Mutations at the interface between a nanobody and an MmcQ/YjbR family protein

The surface covered by the binder consists mostly of loops and neighbouring strands on an MmcQ/YjbR family DNA-binding protein from a Patescibacteria bacterium. It mixes aromatic and aliphatic side chains with charged ones. The binder is a nanobody (VHH), and numbering runs sequentially along each chain rather than by an antibody scheme. All structures and binding effects are computed, not measured, and may be mistaken.

Target sequence: MTLTSLIDYAMDRPGSSQDFPFDQETMVIRVGGKIFLLTNVTRWQDGEAHVNLKCDPARAIQLHEAFSSITPGYHMNKKHWNTVLVDEGELSDDEIFAMVDDSYRLVADSLTKKLKTELGMV

Starting nanobody: QVQLQESGGGLVQAGGSLRLSCAASGRGFSILMAGWFRQAPGTEREFVAAIRASDDSTYYADSVKGRFTISIDKAKNTVYLQMNSLKPEDTAVYYCAALIEDDDGNIEIYWGQGTQVTVSS

Modelled complex:
């Protein structure tokens, strides 16, 4: 998996946009203005590639038990976000892309019906 | 909702110091990252400094590196910018920004109202 392939996959989701909210290292990808993916782009060059993705809390527990490359996201009491260790090689590209789809869907489902219509999602 | 409030701005002579504070308030939130931006009249808002709350990693614009120090008090949800060796070109409105997660896992950027820093020669 490369950073370019991850970005291309995520950006193909309807209503997606990318930006750097603070520095030139932390990239976010949004749907309808809401963040569904975070990554530190410089860590991809260092062999420490990570991506943070939203996940259903019950599913996140199952993933943490099944994969050492999936850990709880930072700071979160409810465990809504996972950190996926891309360079561990445990997860296939398709498995990571499925997690991107799940994060996108969870965040997109929180958008108003009006905004979903404007973005071509309904 | 979360609100950010800056304080500590003011007038200072070149070579002086100021410490800016940004207090985050609201219900059920965590700060993931926080930072400072600044905007002088007739210019675009520019990045100054940021801190990642998880490991206290810090990031600085080249123009302030070595002179400014960002820090966070997680217990108080307050972000600080220690500004030393101030120059007239540091004159700007300084804005606090924070990447914040709520109890439902929503992550959003919040901005303060800004505080004026004026450095006289």
């Amino acid at each position: 998996m490369t950073l370019t392939s991850l970005i291309d996959y995520a950006m193909d989701r309807p209503g997606s946009s990318q930006d750097f909210p603070f520095d030139q290292e932390t990239m976010v990808i949004r749907v309808g203005g809401k963040i569904f993916l975070l990554t530190n782009v410089t860590r991809w060059q260092d062999g420490e590639a990570h991506v943070n993705l939203k996940c259903d809390p019950a599913r996140a527990i199952q993933l943490h038990e099944a994969f050492s490359s999936i850990t709880p996201g930072y700071h979160m009491n409810k465990k809504h976000w996972n950190t996926v260790l891309v360079d561990e090689g445990e997860l296939s590209d398709d498995e990571i892309f499925a997690m991107v789809d799940d994060s996108y869907r969870l965040v997109a489902d929180s958008l108003t019906k009006k905004l979903k219509t404007e973005l071509g999602m309904v | 909702q979360v609100q950010l409030q800056e304080s500590g701005g003011g007038l200072v002579q070149a070579g002086g110091s100021l410490r800016l504070s940004c207090a985050a308030s609201g219900r059920g939130f965590s700060i993931l990252m926080a930072g400072w931006f600044r905007q002088a009249p007739g210019t675009e808002r520019e990045f100054v400094a940021a801190i990642r709350a998880s490991d206290d990693s810090t990031y600085y614009a080249d123009s302030v590196k070595g002179r400014f120090t960002i820090s966070i008090d997680k217990a108080k949800n307050t972000v600080y910018l220690q500004m030393n060796s101030l120059k007239p070109e540091d004159t700007a409105v300084y804005y606090c920004a924070a990447l914040i997660e709520d109890d439902d896992g929503n992550i959003e950027i919040y901005w303060g109202q800004g505080t004026q820093v004026t450095v006289s020669s």

At the start, binder Met33, Phe37, Phe47, Ala50, Ala97 and Leu99 surround target Phe22, while the backbone of the CDR3 loop hydrogen-bonds to target Lys54, His80 and Trp81. Each candidate derives from the best design so far, called the parent.

The first candidate carries A97V+I107S, and its predicted affinity falls sharply. In the parent, Ala97 touches target Phe22, and Ile107 lies against target Ile35 and Trp81. The candidate cannot be placed reliably on the target, so crowding by valine and loss of hydrophobic contact with serine are only possible explanations. Neither mutation is kept.

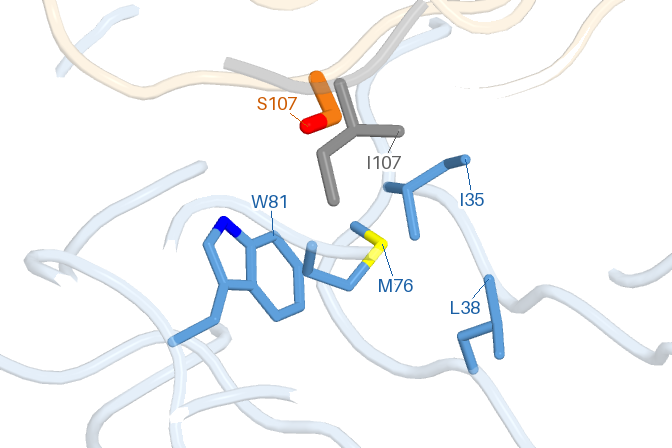
The I107S site with target Ile35, Leu38, Met76 and Trp81, showing the old side chain in gray, the new one in orange and target residues in blue. Throughout, dashed lines are the polar contacts of just the one model drawn; the discussion ignores those that don't recur across predictions.

With D103P in place, the nanobody is expected to bind about as well as the parent. Asp103 in CDR3 contacts target Lys78 and hydrogen-bonds through its backbone to His80, whereas proline only grazes both. These contacts appear dispensable, but the parent stays.

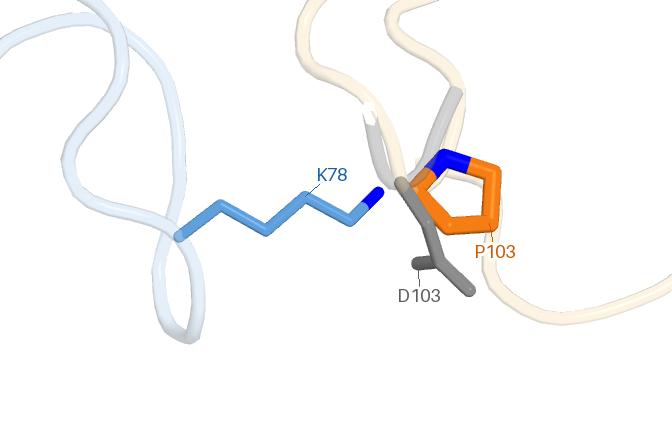
D103P beside target Lys78.

The L32I+L99M candidate is compared with the parent, and its modelled binding is better. Residue 32 in CDR1 largely withdraws from target His75 and Met76, while Met99 keeps target Phe22 and reaches Leu38. The longer side chain may help, although neither mutation is tested alone. Both are carried forward.

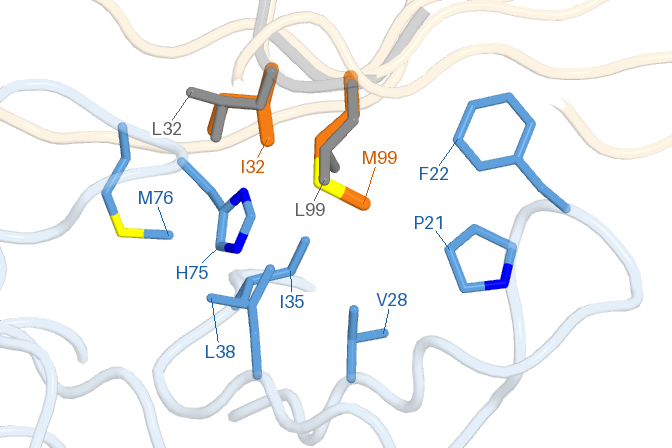
L32I+L99M with target Phe22, Leu38, His75 and Met76.

Relative to this parent, I32F+N106Y confers essentially no change in predicted binding. Phe32 meets target Leu38, His75 and Met76. Tyr106 exchanges a hydrogen bond to target Lys54 for packing against Lys34, Lys54, Val107 and Ser110. Contacts lost elsewhere, at target Asp23, Gln24 and Thr26, may offset these gains, and the pair is set aside.

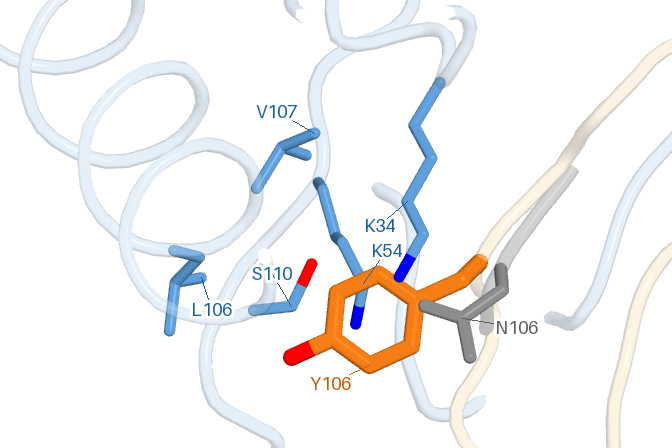
N106Y with target Lys34, Lys54, Val107 and Ser110.

Next is G105M, for which computed affinity is far lower. Methionine retains the backbone hydrogen bond to target Trp81, adds one to Lys54 and touches Asn77 and His80. However, binder Asp103 and Asp104 lose backbone bonds to target His80 and Lys54, respectively. A bulky side chain probably displaces this part of CDR3, and glycine is retained.

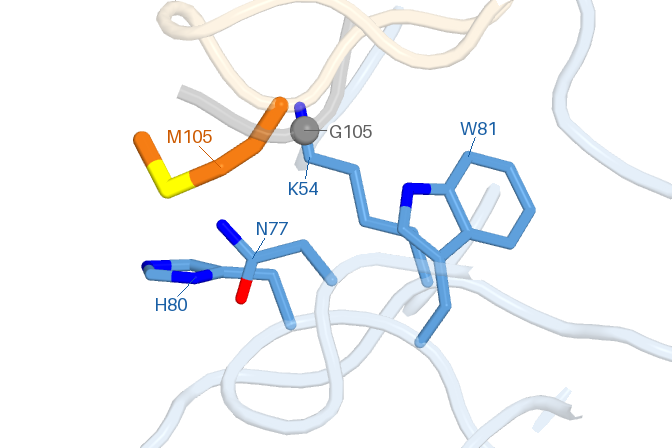
G105M among target Lys54, Asn77, His80 and Trp81.

With N106L, the nanobody is predicted to bind better. Leucine gives up the hydrogen bond to target Lys54 and instead rests against that residue and the helical Val107 and Ser110. Binder Glu101 also gains a hydrogen bond to target Trp81. Valine and the hydrocarbon stem of lysine plausibly suit a nonpolar partner. This candidate becomes the parent.

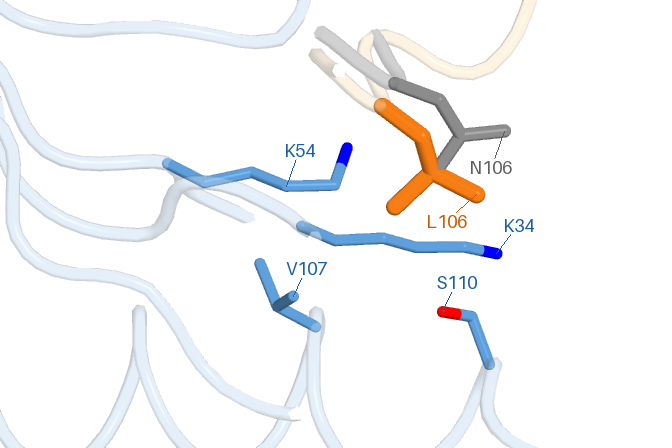
N106L with target Lys34, Lys54, Val107 and Ser110.

When G35Y+M99Q is assessed against the parent, its modelled binding is much worse. Tyr35 reaches target Phe22, but binder Met33, Phe47 and Ala50 all lose that ring. Gln99 also lacks the close contact of methionine with target Phe22, Ile35 and Leu38. Tyrosine may obstruct the pocket, and glutamine may be too polar for it. Both are discarded.

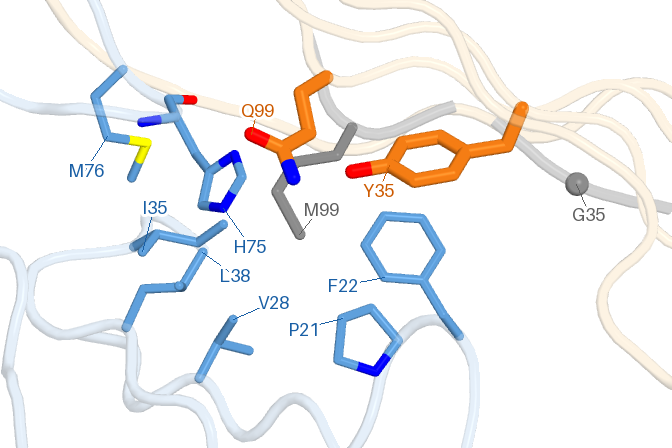
G35Y+M99Q near target Phe22, Ile35 and Leu38.

Judged against the parent, A97I+G105I diminishes predicted binding. Ile97 touches target Pro21 as well as Phe22. Ile105 presses against target Lys54, Asn77 and His80, and its backbone bond moves from Trp81 to Lys54, while binder Asp103 loses its bond to target His80. Bulk at position 105 is again a plausible cause, though Ile97 may contribute. The parent stands.

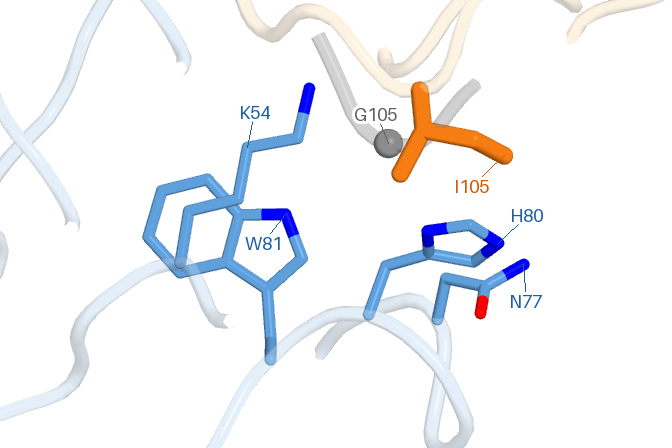
G105I among target Lys54, Asn77, His80 and Trp81.

The next candidate carries A98G+G105A, and computed affinity is about maintained. Residue 98 scarcely reaches target Phe22 in either form. Ala105 keeps the bond to target Trp81 and touches Asn77 and His80, although binder Asp103 and Asp104 lose their bonds to His80. A methyl group seems tolerable, and lost bonding to His80 alone is unlikely to explain the larger substitutions. The pair is not adopted.

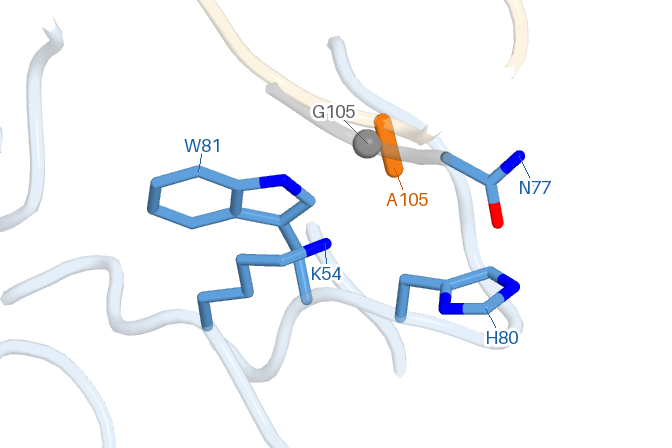
G105A among target Lys54, Asn77, His80 and Trp81.

With M33Q in CDR1, the nanobody is expected to bind much as before. Glutamine contacts target Phe22 as methionine does, suggesting that a polar side chain of similar length can serve here. The parent keeps Met33.

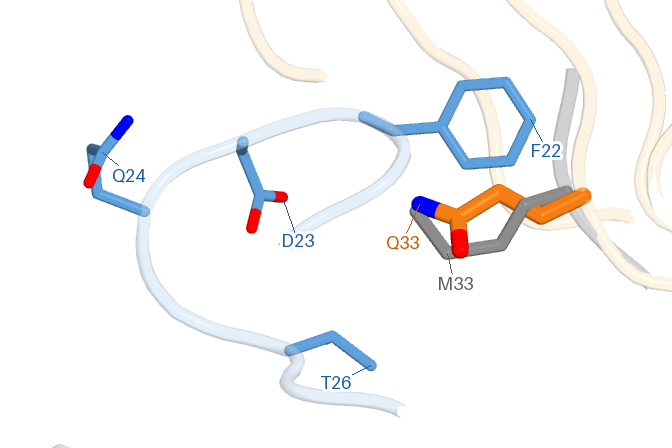
M33Q with target Phe22, Asp23, Gln24 and Thr26.

The I32Y+Y59F candidate is set against the parent, and its predicted binding is weaker. Tyr32 contacts target Leu38 and His75, where isoleucine only brushed His75 and Met76. Phe59 in CDR2 meets target Asp23, where tyrosine had no stable partner. Binder Met99 trades target Leu38 for Pro21, but these contacts do not clearly explain the decline. Neither mutation is retained.

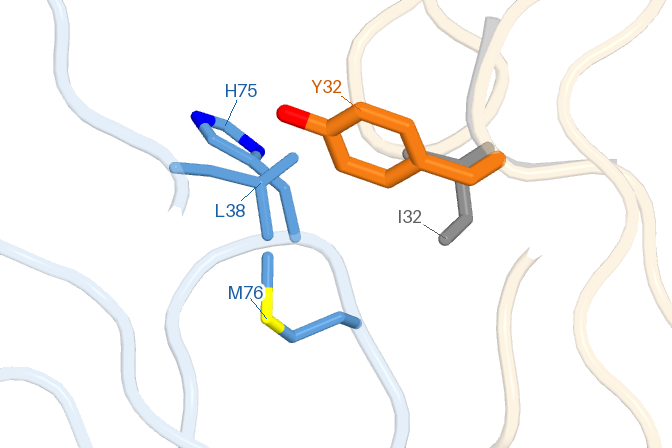
I32Y with target Leu38, His75 and Met76.

Compared with the parent, M99L+I109T improves modelled binding. The restored Leu99 keeps target Phe22 and Ile35 and exchanges Leu38 for Pro21. Thr109 replaces packing against target Pro21 and Arg30 with a hydrogen bond to Arg30, and binder Tyr59 gains one to target Glu25. A hydroxyl plausibly suits the arginine, although the two mutations are not separated. Both enter the parent.

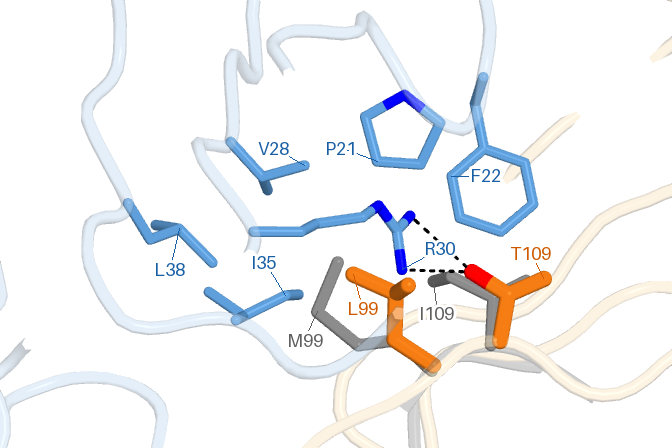
M99L+I109T with target Pro21, Phe22, Arg30, Ile35 and Leu38.

For S54Q+L106Q, predicted affinity worsens. Residue 54 in CDR2 loses its hydrogen bond to target His75 and contacts Tyr74 instead. Gln106 keeps target Lys34 and hydrogen-bonds to Ser110, but leaves Lys54 and Val107. Either loss could matter, and the latter fits a preference for nonpolar contact at binder position 106. The parent is unchanged.

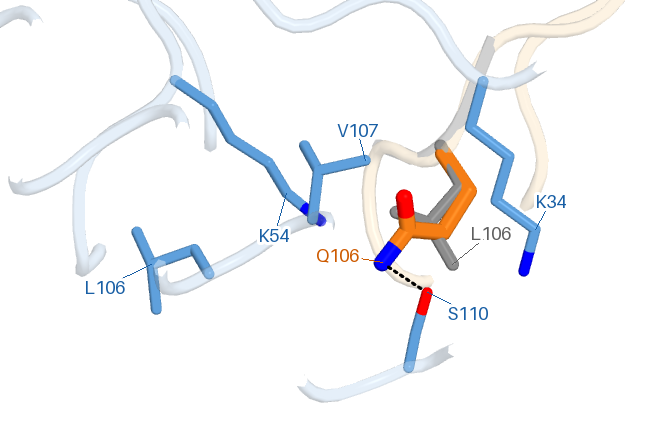
Binder L106Q with target Lys34, Lys54, Val107 and Ser110.

With R52Y in place, computed binding is about the same. Tyrosine preserves the contact with target His75 and adds a hydrogen bond to Thr26, while binder Asp55 bonds to target Tyr74. Binder Tyr59 loses its bond to target Glu25, and contacts with Gln24 disappear, so gains and losses may cancel. Arg52 stays.

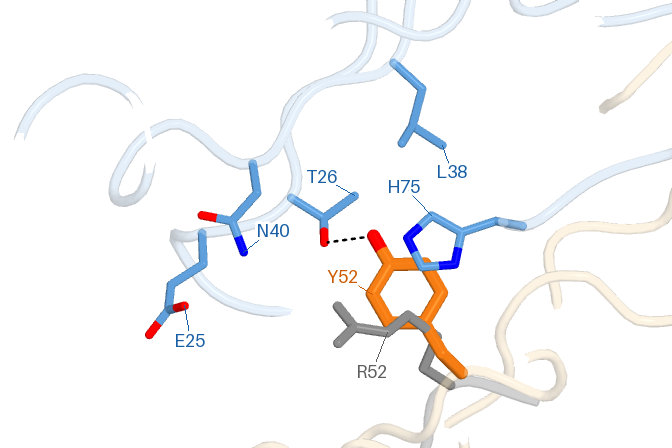
R52Y with target Glu25, Thr26 and His75.

When A34L+D104S is evaluated against the parent, its predicted binding is poorer. Residue 34 remains only marginally in contact with target Phe22, and Ser104 preserves the backbone bonds to target Lys54 and His80. The direct contacts thus offer no explanation, although losses elsewhere at target Gln24, Thr26 and Met76 could reflect a shift of the binder. The pair is dropped.

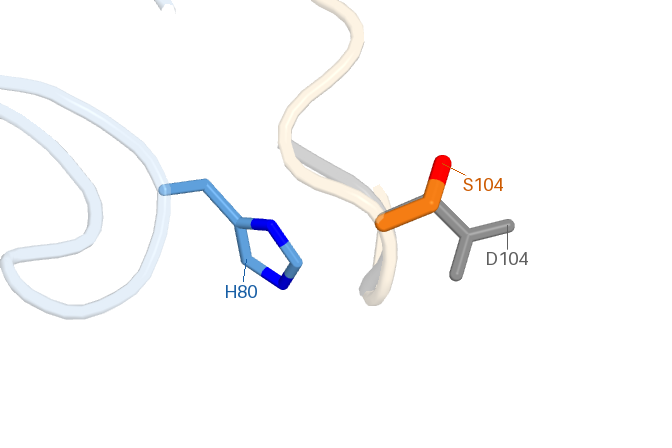
D104S beside target His80.

The best design overall is the candidate produced by M99L+I109T. It differs from the start by L32I+N106L+I109T, since position 99 returns to leucine. Its interface is modelled with confidence, and it is predicted to bind far better than the starting nanobody.

Final nanobody: QVQLQESGGGLVQAGGSLRLSCAASGRGFSIIMAGWFRQAPGTEREFVAAIRASDDSTYYADSVKGRFTISIDKAKNTVYLQMNSLKPEDTAVYYCAALIEDDDGLIETYWGQGTQVTVSS

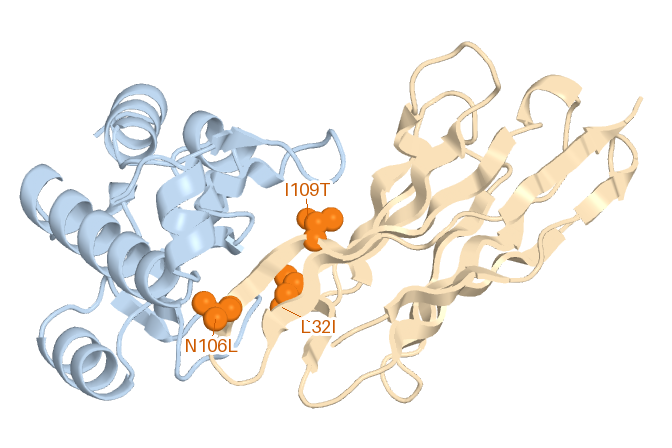
The final complex, with the target in pale blue, the binder in pale orange and side chains that differ from the start as orange spheres.

The predictions favor a largely hydrophobic pocket around target Phe22, formed by binder Met33, Phe37, Phe47, Ala50 and leucine or methionine at 99, with glutamine tolerated at 33. They also favor a CDR3 backbone bonded to target Lys54 and Trp81, with glycine or alanine at binder position 105 and Ile107 against target Ile35 and Trp81. Leucine at binder position 106 is the one improvement shown in isolation. Binder Ile32 and Thr109, the latter bonding to target Arg30, are supported only as members of pairs, while Ser54 and Tyr59 supply hydrogen bonds to target His75 and Glu25.

The clearest thing to avoid is bulk at binder position 105. Paired mutations also argue, less directly, against enlarging binder residues 35 and 97 and against polar side chains at 99, 106 and 107. Added contacts do not reliably improve predicted binding when they come at the expense of existing ones.